# Substitutions in a minibinder against FabZ

The target is bacterial 3-hydroxyacyl-[acyl-carrier-protein] dehydratase, FabZ.

Target sequence: MFDINEIKNINKHRYPFLLLDRVLEYEEGKRAKGLKNVTINEAFFNGHFPEQPILPGVLIIESMAQLASILTKDMGNVLGFLSSIYNARFLKPVVPGDQLIIEVEIYQRVKNLYRIKAKAEVSEKKVAAANLGFIILNVNEIKGKMNE

Starting binder: GSLVFTYSLFVSEKEVKEFAKLLKDEYENVKEENDLDDFKVSVEIEKVKDSKNGLSEYEITARLYR

The predicted pose of the binder on its target:
Amino acid sequence: MFDINEIKNINKHRYPFLLLDRVLEYEEGKRAKGLKNVTINEAFFNGHFPEQPILPGVLIIESMAQLASILTKDMGNVLGFLSSIYNARFLKPVVPGDQLIIEVEIYQRVKNLYRIKAKAEVSEKKVAAANLGFIILNVNEIKGKMNE
Amino acid sequence: GSLVFTYSLFVSEKEVKEFAKLLKDEYENVKEENDLDDFKVSVEIEKVKDSKNGLSEYEITARLYR
């Protein structure tokens, strides 16, 4: 289990873009479960929607990605990139007062590419799912690819 | 040469614009924190298929390039 201070030491994201409050379960290199509390005070509700606050689906994806980056980021001097999103589904609205429980699982790894299944639940009911691709690169690999 | 990432989302126009802004901000931070300041970031949105109910299929392309 990781608290917010441990998450902040792993992720560089900060308010309002840090979208993960706790890591509840962590199995290195395999799977993780995380928590995001959804509150009325979050700035993105001003634009989505003033009369009916609903957590944007893309921020659920971002929460999944932030949990996935914790799962893949044990390699020092490397950067993880969300390289693809596919089969994203938003099944139920998520509103202030909800606790978003996120699970990610690595189901395939090809060199530095990780393929990840992700789901999110509120009150044990699935609200979203997606498949994510993550690619891990070091700074020299980034510079090399861009010099071509 | 460049790094190119492509994302498929079935979302509202407001949501895809918010996601594009999040990607842009995140990649700009990566540049600043890793001494990649001479690189540029672009994030482009393309609507691939119209749909009803205010949702559409979008393809987002993020690039880091010189």

All structures and effects on binding here are computed predictions, not measurements.

## Step 1: lysine 14 to arginine, glutamate 33 to asparagine

Problem: On the binder's helix, Lys14 grazes target Gly47 and Glu33 grazes target Lys12. What consequence do these substitutions have for binding?

Solution: Predicted binding is essentially unchanged, so the starting design remains the current lead. Arg14 packs against target Gly47 and His48 and hydrogen-bonds to Gly47's backbone, while Asn33 makes no lasting contact.

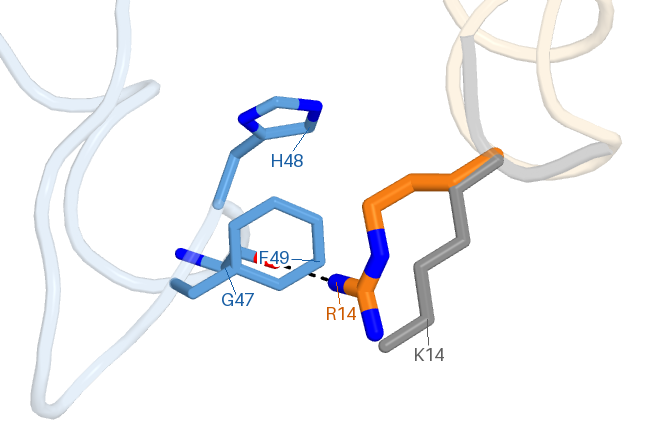
Lysine 14 to arginine near target Gly47, His48 and Phe49, with the old side chain gray, the new orange and target residues blue. Throughout, dashed lines are the polar contacts of just the one model drawn; the text goes by what most predictions agree on, which may be fewer bonds.

## Step 2: threonine 6 to lysine, serine 8 to asparagine, phenylalanine 10 to valine

Problem: Along the binder's first strand, Ser8 forms a backbone hydrogen bond with target Ile85, while Thr6 and Phe10 only brush the target. Does this variant retain less affinity than the current lead?

Solution: No, it is predicted to hold more, and all three substitutions carry forward. The contacts hardly change and leave the gain unexplained.

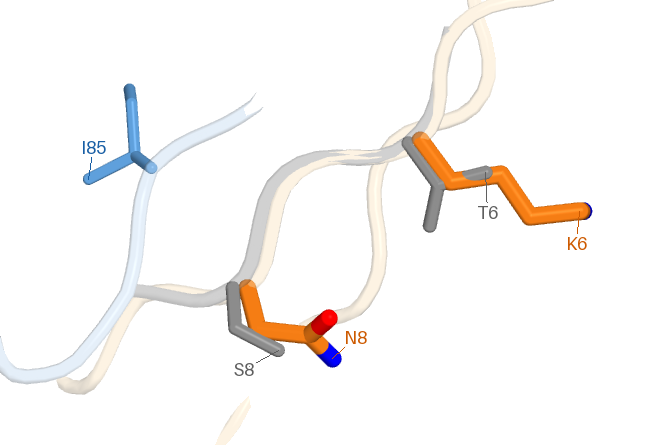
Threonine 6 to lysine and serine 8 to asparagine beside target Ile85.

## Step 3: leucine 3 to tryptophan, asparagine 8 to leucine

Problem: Binder Leu3 rests on target Leu137 and Met146, and Asn8 pairs with target Ile85. Do these substitutions disrupt association?

Solution: Yes, modelled association suffers severely, and both are dropped. No reliable pose emerges, though tryptophan may be too bulky here.

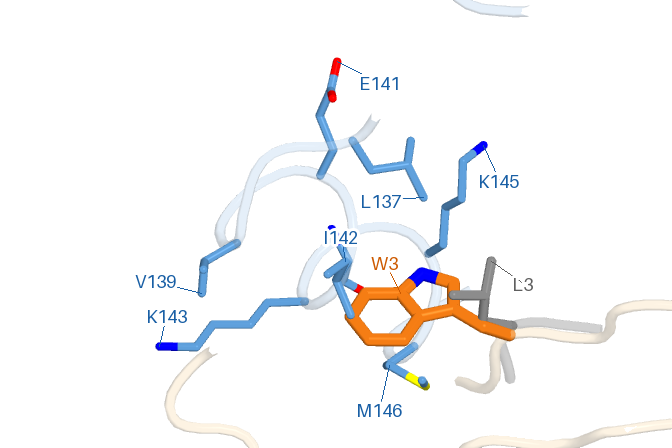
Leucine 3 to tryptophan, overlaid on the earlier pose, near target Leu137, Ile142 and Met146.

## Step 4: asparagine 8 to serine, glutamate 15 to valine, valine 48 to alanine

Problem: Binder Glu15 touches target Pro56 and Val58 and hydrogen-bonds to Gly57's backbone. Asn8 pairs with target Ile85, and Val48 lies off the interface. What happens to binding?

Solution: Predicted binding weakens, and the current lead stays. The pose is uncertain, but the starting design tolerates Ser8, so suspicion falls on valine 15, whose side chain cannot hydrogen-bond.

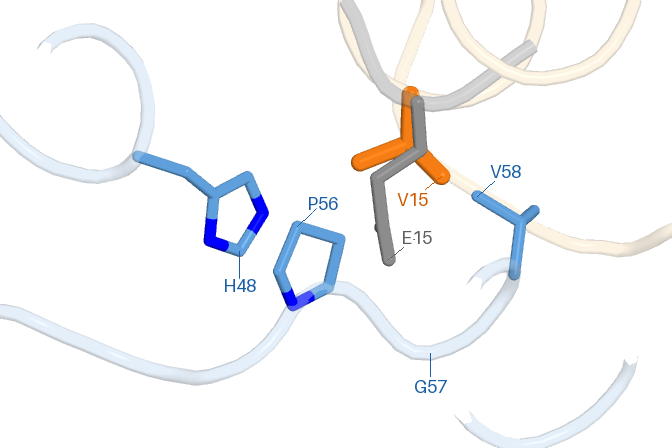
Glutamate 15 to valine near target His48, Pro56, Gly57 and Val58.

## Step 5: leucine 3 to phenylalanine, phenylalanine 5 to isoleucine

Problem: Binder Leu3 meets target Leu137 and Met146, while Phe5 covers target Phe81, Ser83 and Ile135. Does this variant retain less affinity?

Solution: Yes, far less is predicted, and it is discarded. No dependable pose results; both replacements are hydrophobic, so shape may matter too.

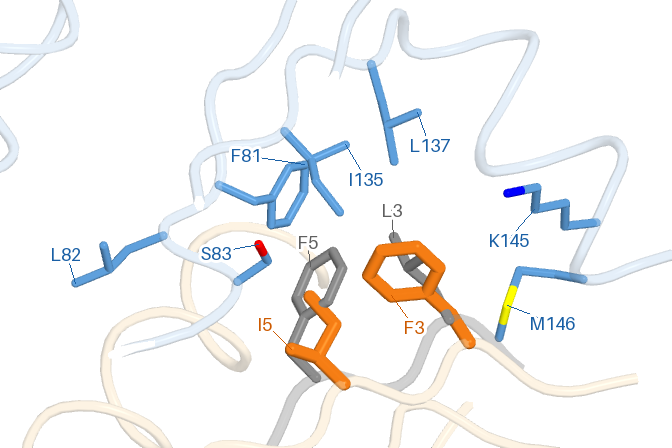
Leucine 3 to phenylalanine and phenylalanine 5 to isoleucine near target Phe81, Ile135, Leu137 and Met146.

## Step 6: leucine 3 to isoleucine, glutamate 15 to tyrosine

Problem: Binder Leu3 leans on target Leu137 and Met146, and Glu15 bonds to target Gly57. Is association disrupted?

Solution: Yes, modelled association is badly disrupted, and neither is kept. Without a trustworthy pose, blame is uncertain, though losing the carboxylate could contribute.

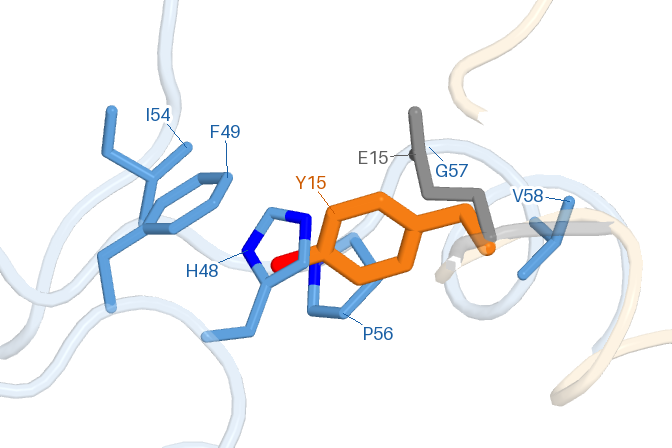
Glutamate 15 to tyrosine, overlaid on the earlier pose, near target His48, Pro56, Gly57 and Val58.

## Step 7: phenylalanine 39 to isoleucine

Problem: Phe39, in a binder loop, lies against target Met146. What consequence does this substitution have?

Solution: Predicted binding becomes stronger, and Ile39 joins the current lead. It still touches Met146, which gains binder Arg66 as a partner and loses Leu64; binder Leu3 reaches target Ile142. A smaller side chain may let that target helix settle better.

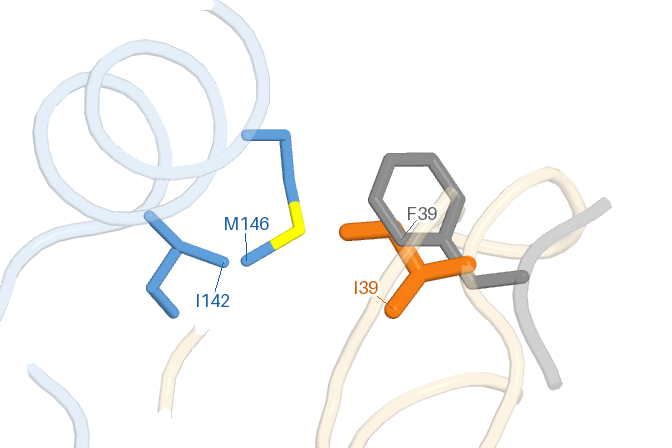
Phenylalanine 39 to isoleucine beside target Ile142 and Met146.

## Step 8: glutamate 26 to threonine, lysine 31 to leucine

Problem: Binder Glu26 hydrogen-bonds to target His13 and sits near target Glu62. Lys31 has no regular partner. Does this variant retain less affinity?

Solution: No, it is expected to hold more, and both carry forward. Thr26 packs against target Arg14, while Leu31 stays off the interface. Relieving repulsion between the glutamates plausibly helps, though neither substitution is tested alone.

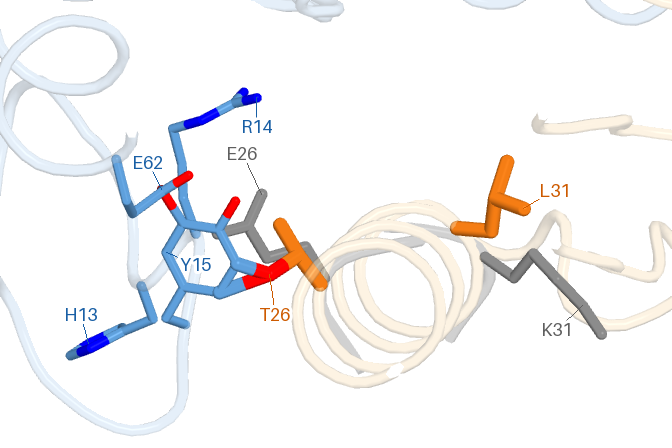
Glutamate 26 to threonine and lysine 31 to leucine, with target His13, Arg14, Tyr15 and Glu62.

## Step 9: glutamate 15 to alanine, leucine 36 to isoleucine

Problem: Binder Glu15 bonds to target Gly57, and loop residue Leu36 nestles against target Val139, Ile142 and Lys143. Do these substitutions disrupt association?

Solution: Yes, greatly, in the prediction, so the current lead stays. Ala15 touches target Val58 without the hydrogen bond, Ile36 merely skims its neighbors, and binder Gly1 loses its backbone bond to target Glu148. Either substitution could be responsible.

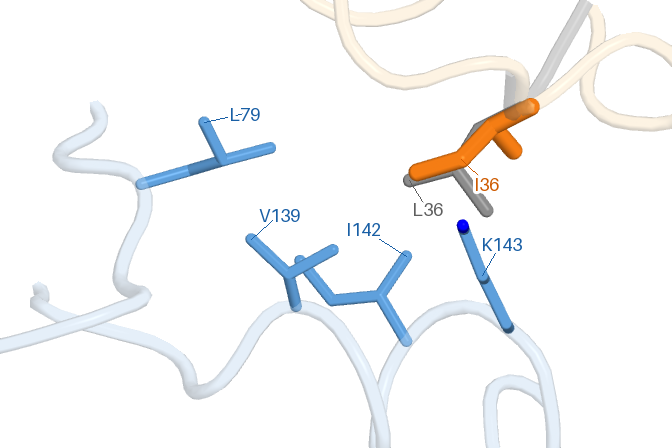
Leucine 36 to isoleucine near target Leu79, Val139, Ile142 and Lys143.

## Step 10: asparagine 8 to alanine, leucine 9 to serine

Problem: Binder Asn8 pairs with the backbone of target Ile85, and Leu9 packs against that residue. What happens to binding?

Solution: Predicted binding becomes much weaker, and both are dropped. No credible pose appears, but serine may remove useful hydrophobic bulk.

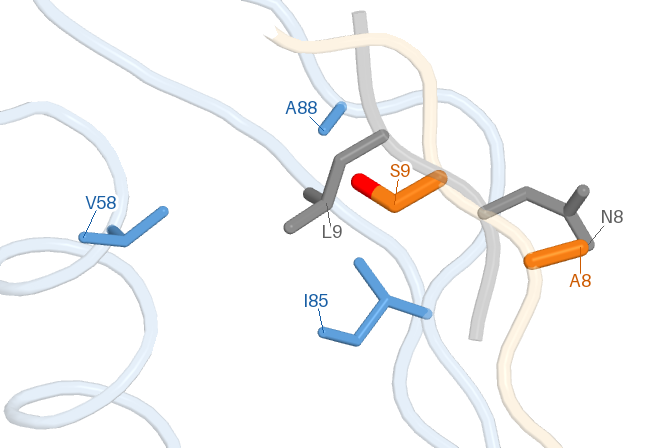
Asparagine 8 to alanine and leucine 9 to serine near target Val58, Ile85 and Ala88.

## Step 11: leucine 3 to isoleucine, threonine 26 to leucine

Problem: Binder Leu3 contacts target Leu137, Lys145 and Met146, and Thr26 contacts target Arg14. Does this variant retain less affinity?

Solution: Yes, less is predicted, and it is set aside. Ile3 trades target Leu137 for Ile142, Leu26 moves to target Tyr15, and binder Asn8 loses its backbone bond. The strand may have shifted.

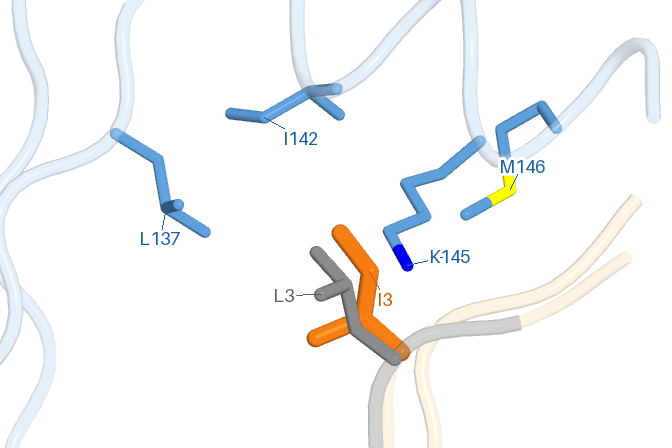
Leucine 3 to isoleucine among target Leu137, Ile142, Lys145 and Met146.

## Step 12: glutamate 15 to proline, leucine 22 to phenylalanine, tyrosine 27 to leucine

Problem: Binder Glu15 bonds to target Gly57, and Leu22 touches target Glu62. Tyr27 packs on target Phe81 and bonds to Leu82's backbone. Is association disrupted?

Solution: Yes, modelled association deteriorates sharply, and none is kept. Pro15 meets target His48 and Pro56, Phe22 adds target Phe17, and Leu27 keeps Phe81. Both hydrogen bonds disappear, and proline may also strain the binder's helix.

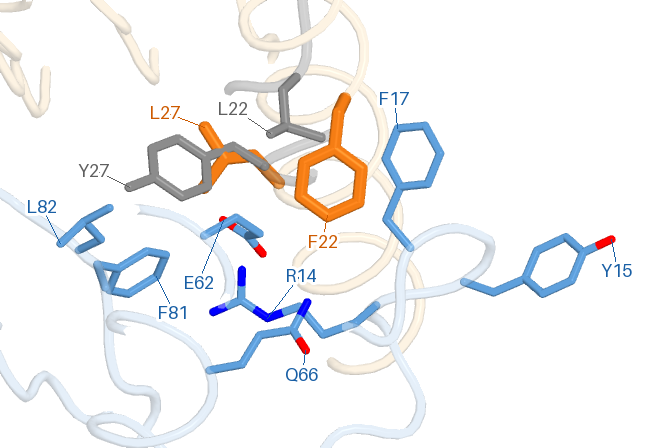
Leucine 22 to phenylalanine and tyrosine 27 to leucine near target Phe17, Glu62, Phe81 and Leu82.

## Step 13: serine 2 to phenylalanine, phenylalanine 5 to methionine, tyrosine 7 to leucine

Problem: Binder Ser2 grazes target Lys145 and Met146, and Phe5 covers target Phe81, Ser83 and Ile135. Tyr7 spans target Leu82 through Ile85, bonding to Leu82's backbone. What consequence follows?

Solution: Predicted binding becomes far weaker, and the current lead stays. Phe2 displaces binder Leu3 from target Leu137 and Lys145, Met5 loses Phe81 and Ile135, and Leu7 reaches only Ser84 and Ile85. The aromatic rings at 5 and 7 probably cover this sheet better.

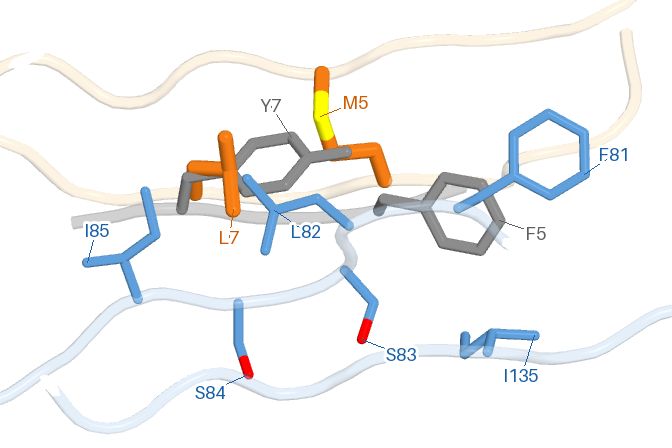
Phenylalanine 5 to methionine and tyrosine 7 to leucine along target Phe81 through Ile85 and Ile135.

## Step 14: glutamate 18 to leucine, tyrosine 27 to phenylalanine

Problem: Binder Glu18 brushes target Phe44 and Pro56, while Tyr27 contacts target Phe81 and bonds to Leu82. Does this variant retain less affinity?

Solution: No, it is predicted to hold more, and both carry forward. Leu18 packs against target Phe17, Val58 and Leu59, a greasy patch that likely prefers leucine to a charge. Phe27 keeps Phe81 without the hydrogen bond, and binder Glu15 gains a bond to Val58's backbone.

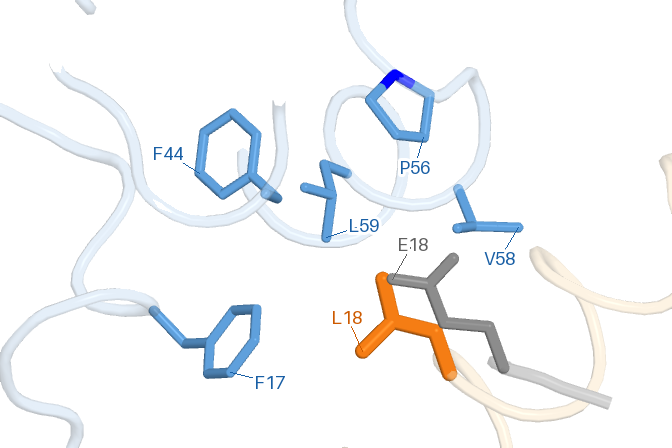
Glutamate 18 to leucine among target Phe17, Phe44, Pro56, Val58 and Leu59.

## Step 15: phenylalanine 19 to leucine, valine 30 to isoleucine

Problem: Binder Phe19 touches target Val58, Leu82 and Ile85, and Val30 touches target Leu79 and Phe81. Do these substitutions disrupt association?

Solution: No, modelled association is promoted, and both join the current lead. Leu19 retains only Val58, Ile30 keeps both partners, and binder Leu9 leaves Ile85. Isoleucine may fill its space better, but the contacts do not explain the gain.

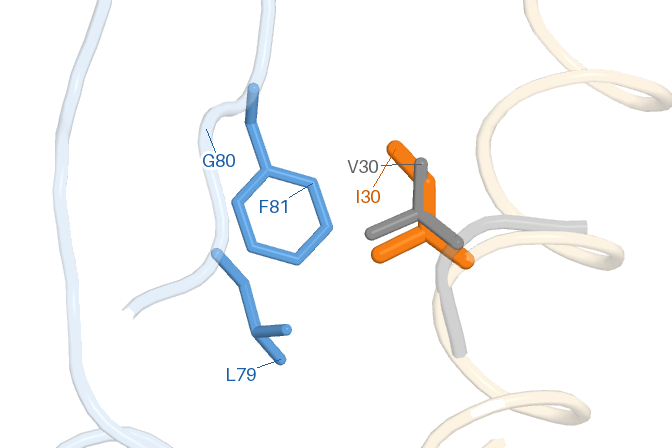
Valine 30 to isoleucine beside target Leu79, Gly80 and Phe81.

## Step 16: isoleucine 39 to leucine

Problem: Binder Ile39 rests on target Met146. What does this substitution do to binding?

Solution: Predicted binding is about the same, so isoleucine stays. Leu39 makes the same contact, suggesting that either aliphatic shape fits.

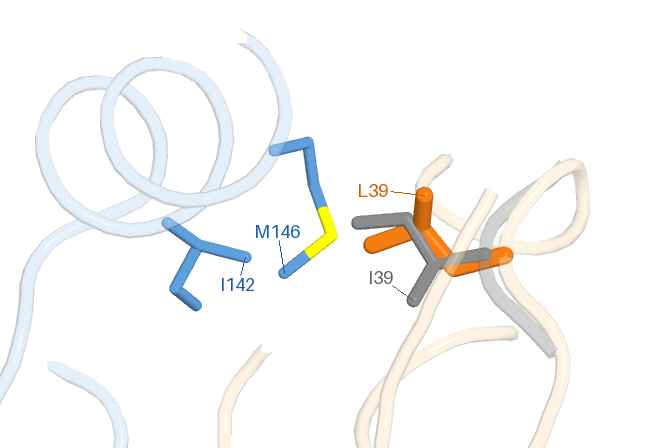
Isoleucine 39 to leucine beside target Ile142 and Met146.

## Step 17: leucine 9 to tyrosine, leucine 23 to valine

Problem: Binder Leu9 skims target Val58 and Ala88, and Leu23 skims target Leu82. Does this variant retain less affinity?

Solution: Yes, much less is predicted, and it is discarded. The pose is unresolved; these leucines may support the binder's own fold.

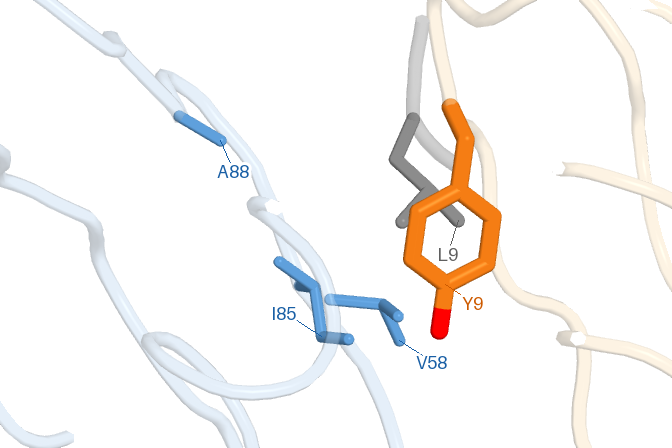
Leucine 9 to tyrosine near target Val58, Ile85 and Ala88.

## Step 18: lysine 14 to serine, leucine 22 to phenylalanine, isoleucine 39 to tryptophan

Problem: Binder Lys14 bonds to target Gly47's backbone, Leu22 contacts target Phe17 and Glu62, and Ile39 contacts target Met146. Is association disrupted?

Solution: Yes, modelled association is strongly disrupted, and none is kept. Ser14 loses the bond, Phe22 adds target Leu19 and Leu59, and Trp39 adds target Lys145. Binder Asn8 and Val11 lose target Ile85 and Phe90, so the larger rings may push the binder out of place.

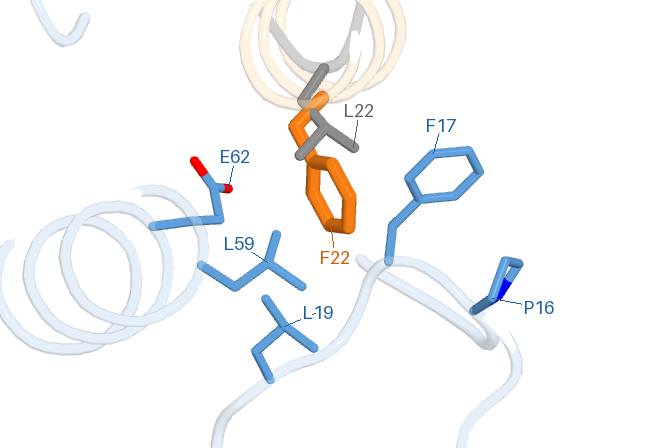
Leucine 22 to phenylalanine near target Phe17, Leu19, Leu59 and Glu62.

## What the predictions favor

The best design comes from step 15 and carries the substitutions of steps 2, 7, 8, 14 and 15. It has a confidently modelled interface and is predicted to bind far better than the start.

Final binder: GSLVFKYNLVVSEKEVKLLAKLLKDTFENILEENDLDDIKVSVEIEKVKDSKNGLSEYEITARLYR

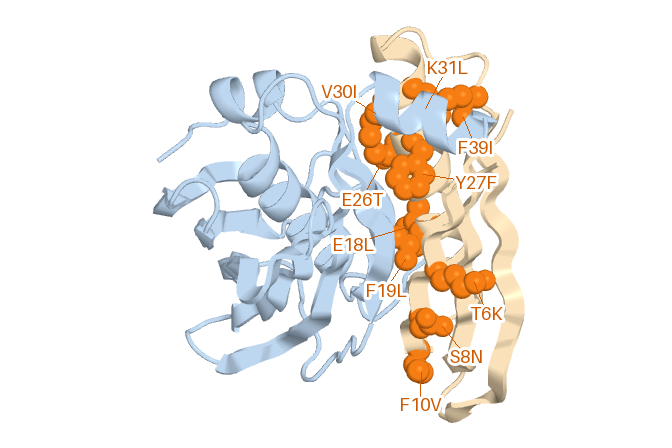
The final complex, with the target pale blue, the binder pale orange and side chains that differ from the start as orange spheres.

The predictions favor a binder strand paired with target Ile85 through the backbone at position 8, with Phe5 and Tyr7 covering target Phe81 through Ile85. Around the target's C-terminal helix, they favor leucine at binder positions 3 and 36, and isoleucine or leucine at 39.

On the binder's helix, they favor Glu15 bonding to the backbone of target Gly57 and Val58, and leucines at 18, 19 and 22 against the hydrophobic patch of target Phe17, Val58 and Leu59. Small, neutral Thr26 suits the region near target His13 and Glu62, while Phe27 and Ile30 cover target Phe81.

They argue against replacing binder Leu3, Phe5, Leu9 or Glu15, against large rings at 22 or 39, and against a negative charge at 18 or 26. Most of this evidence comes from combined substitutions, so the role of any single residue remains an inference.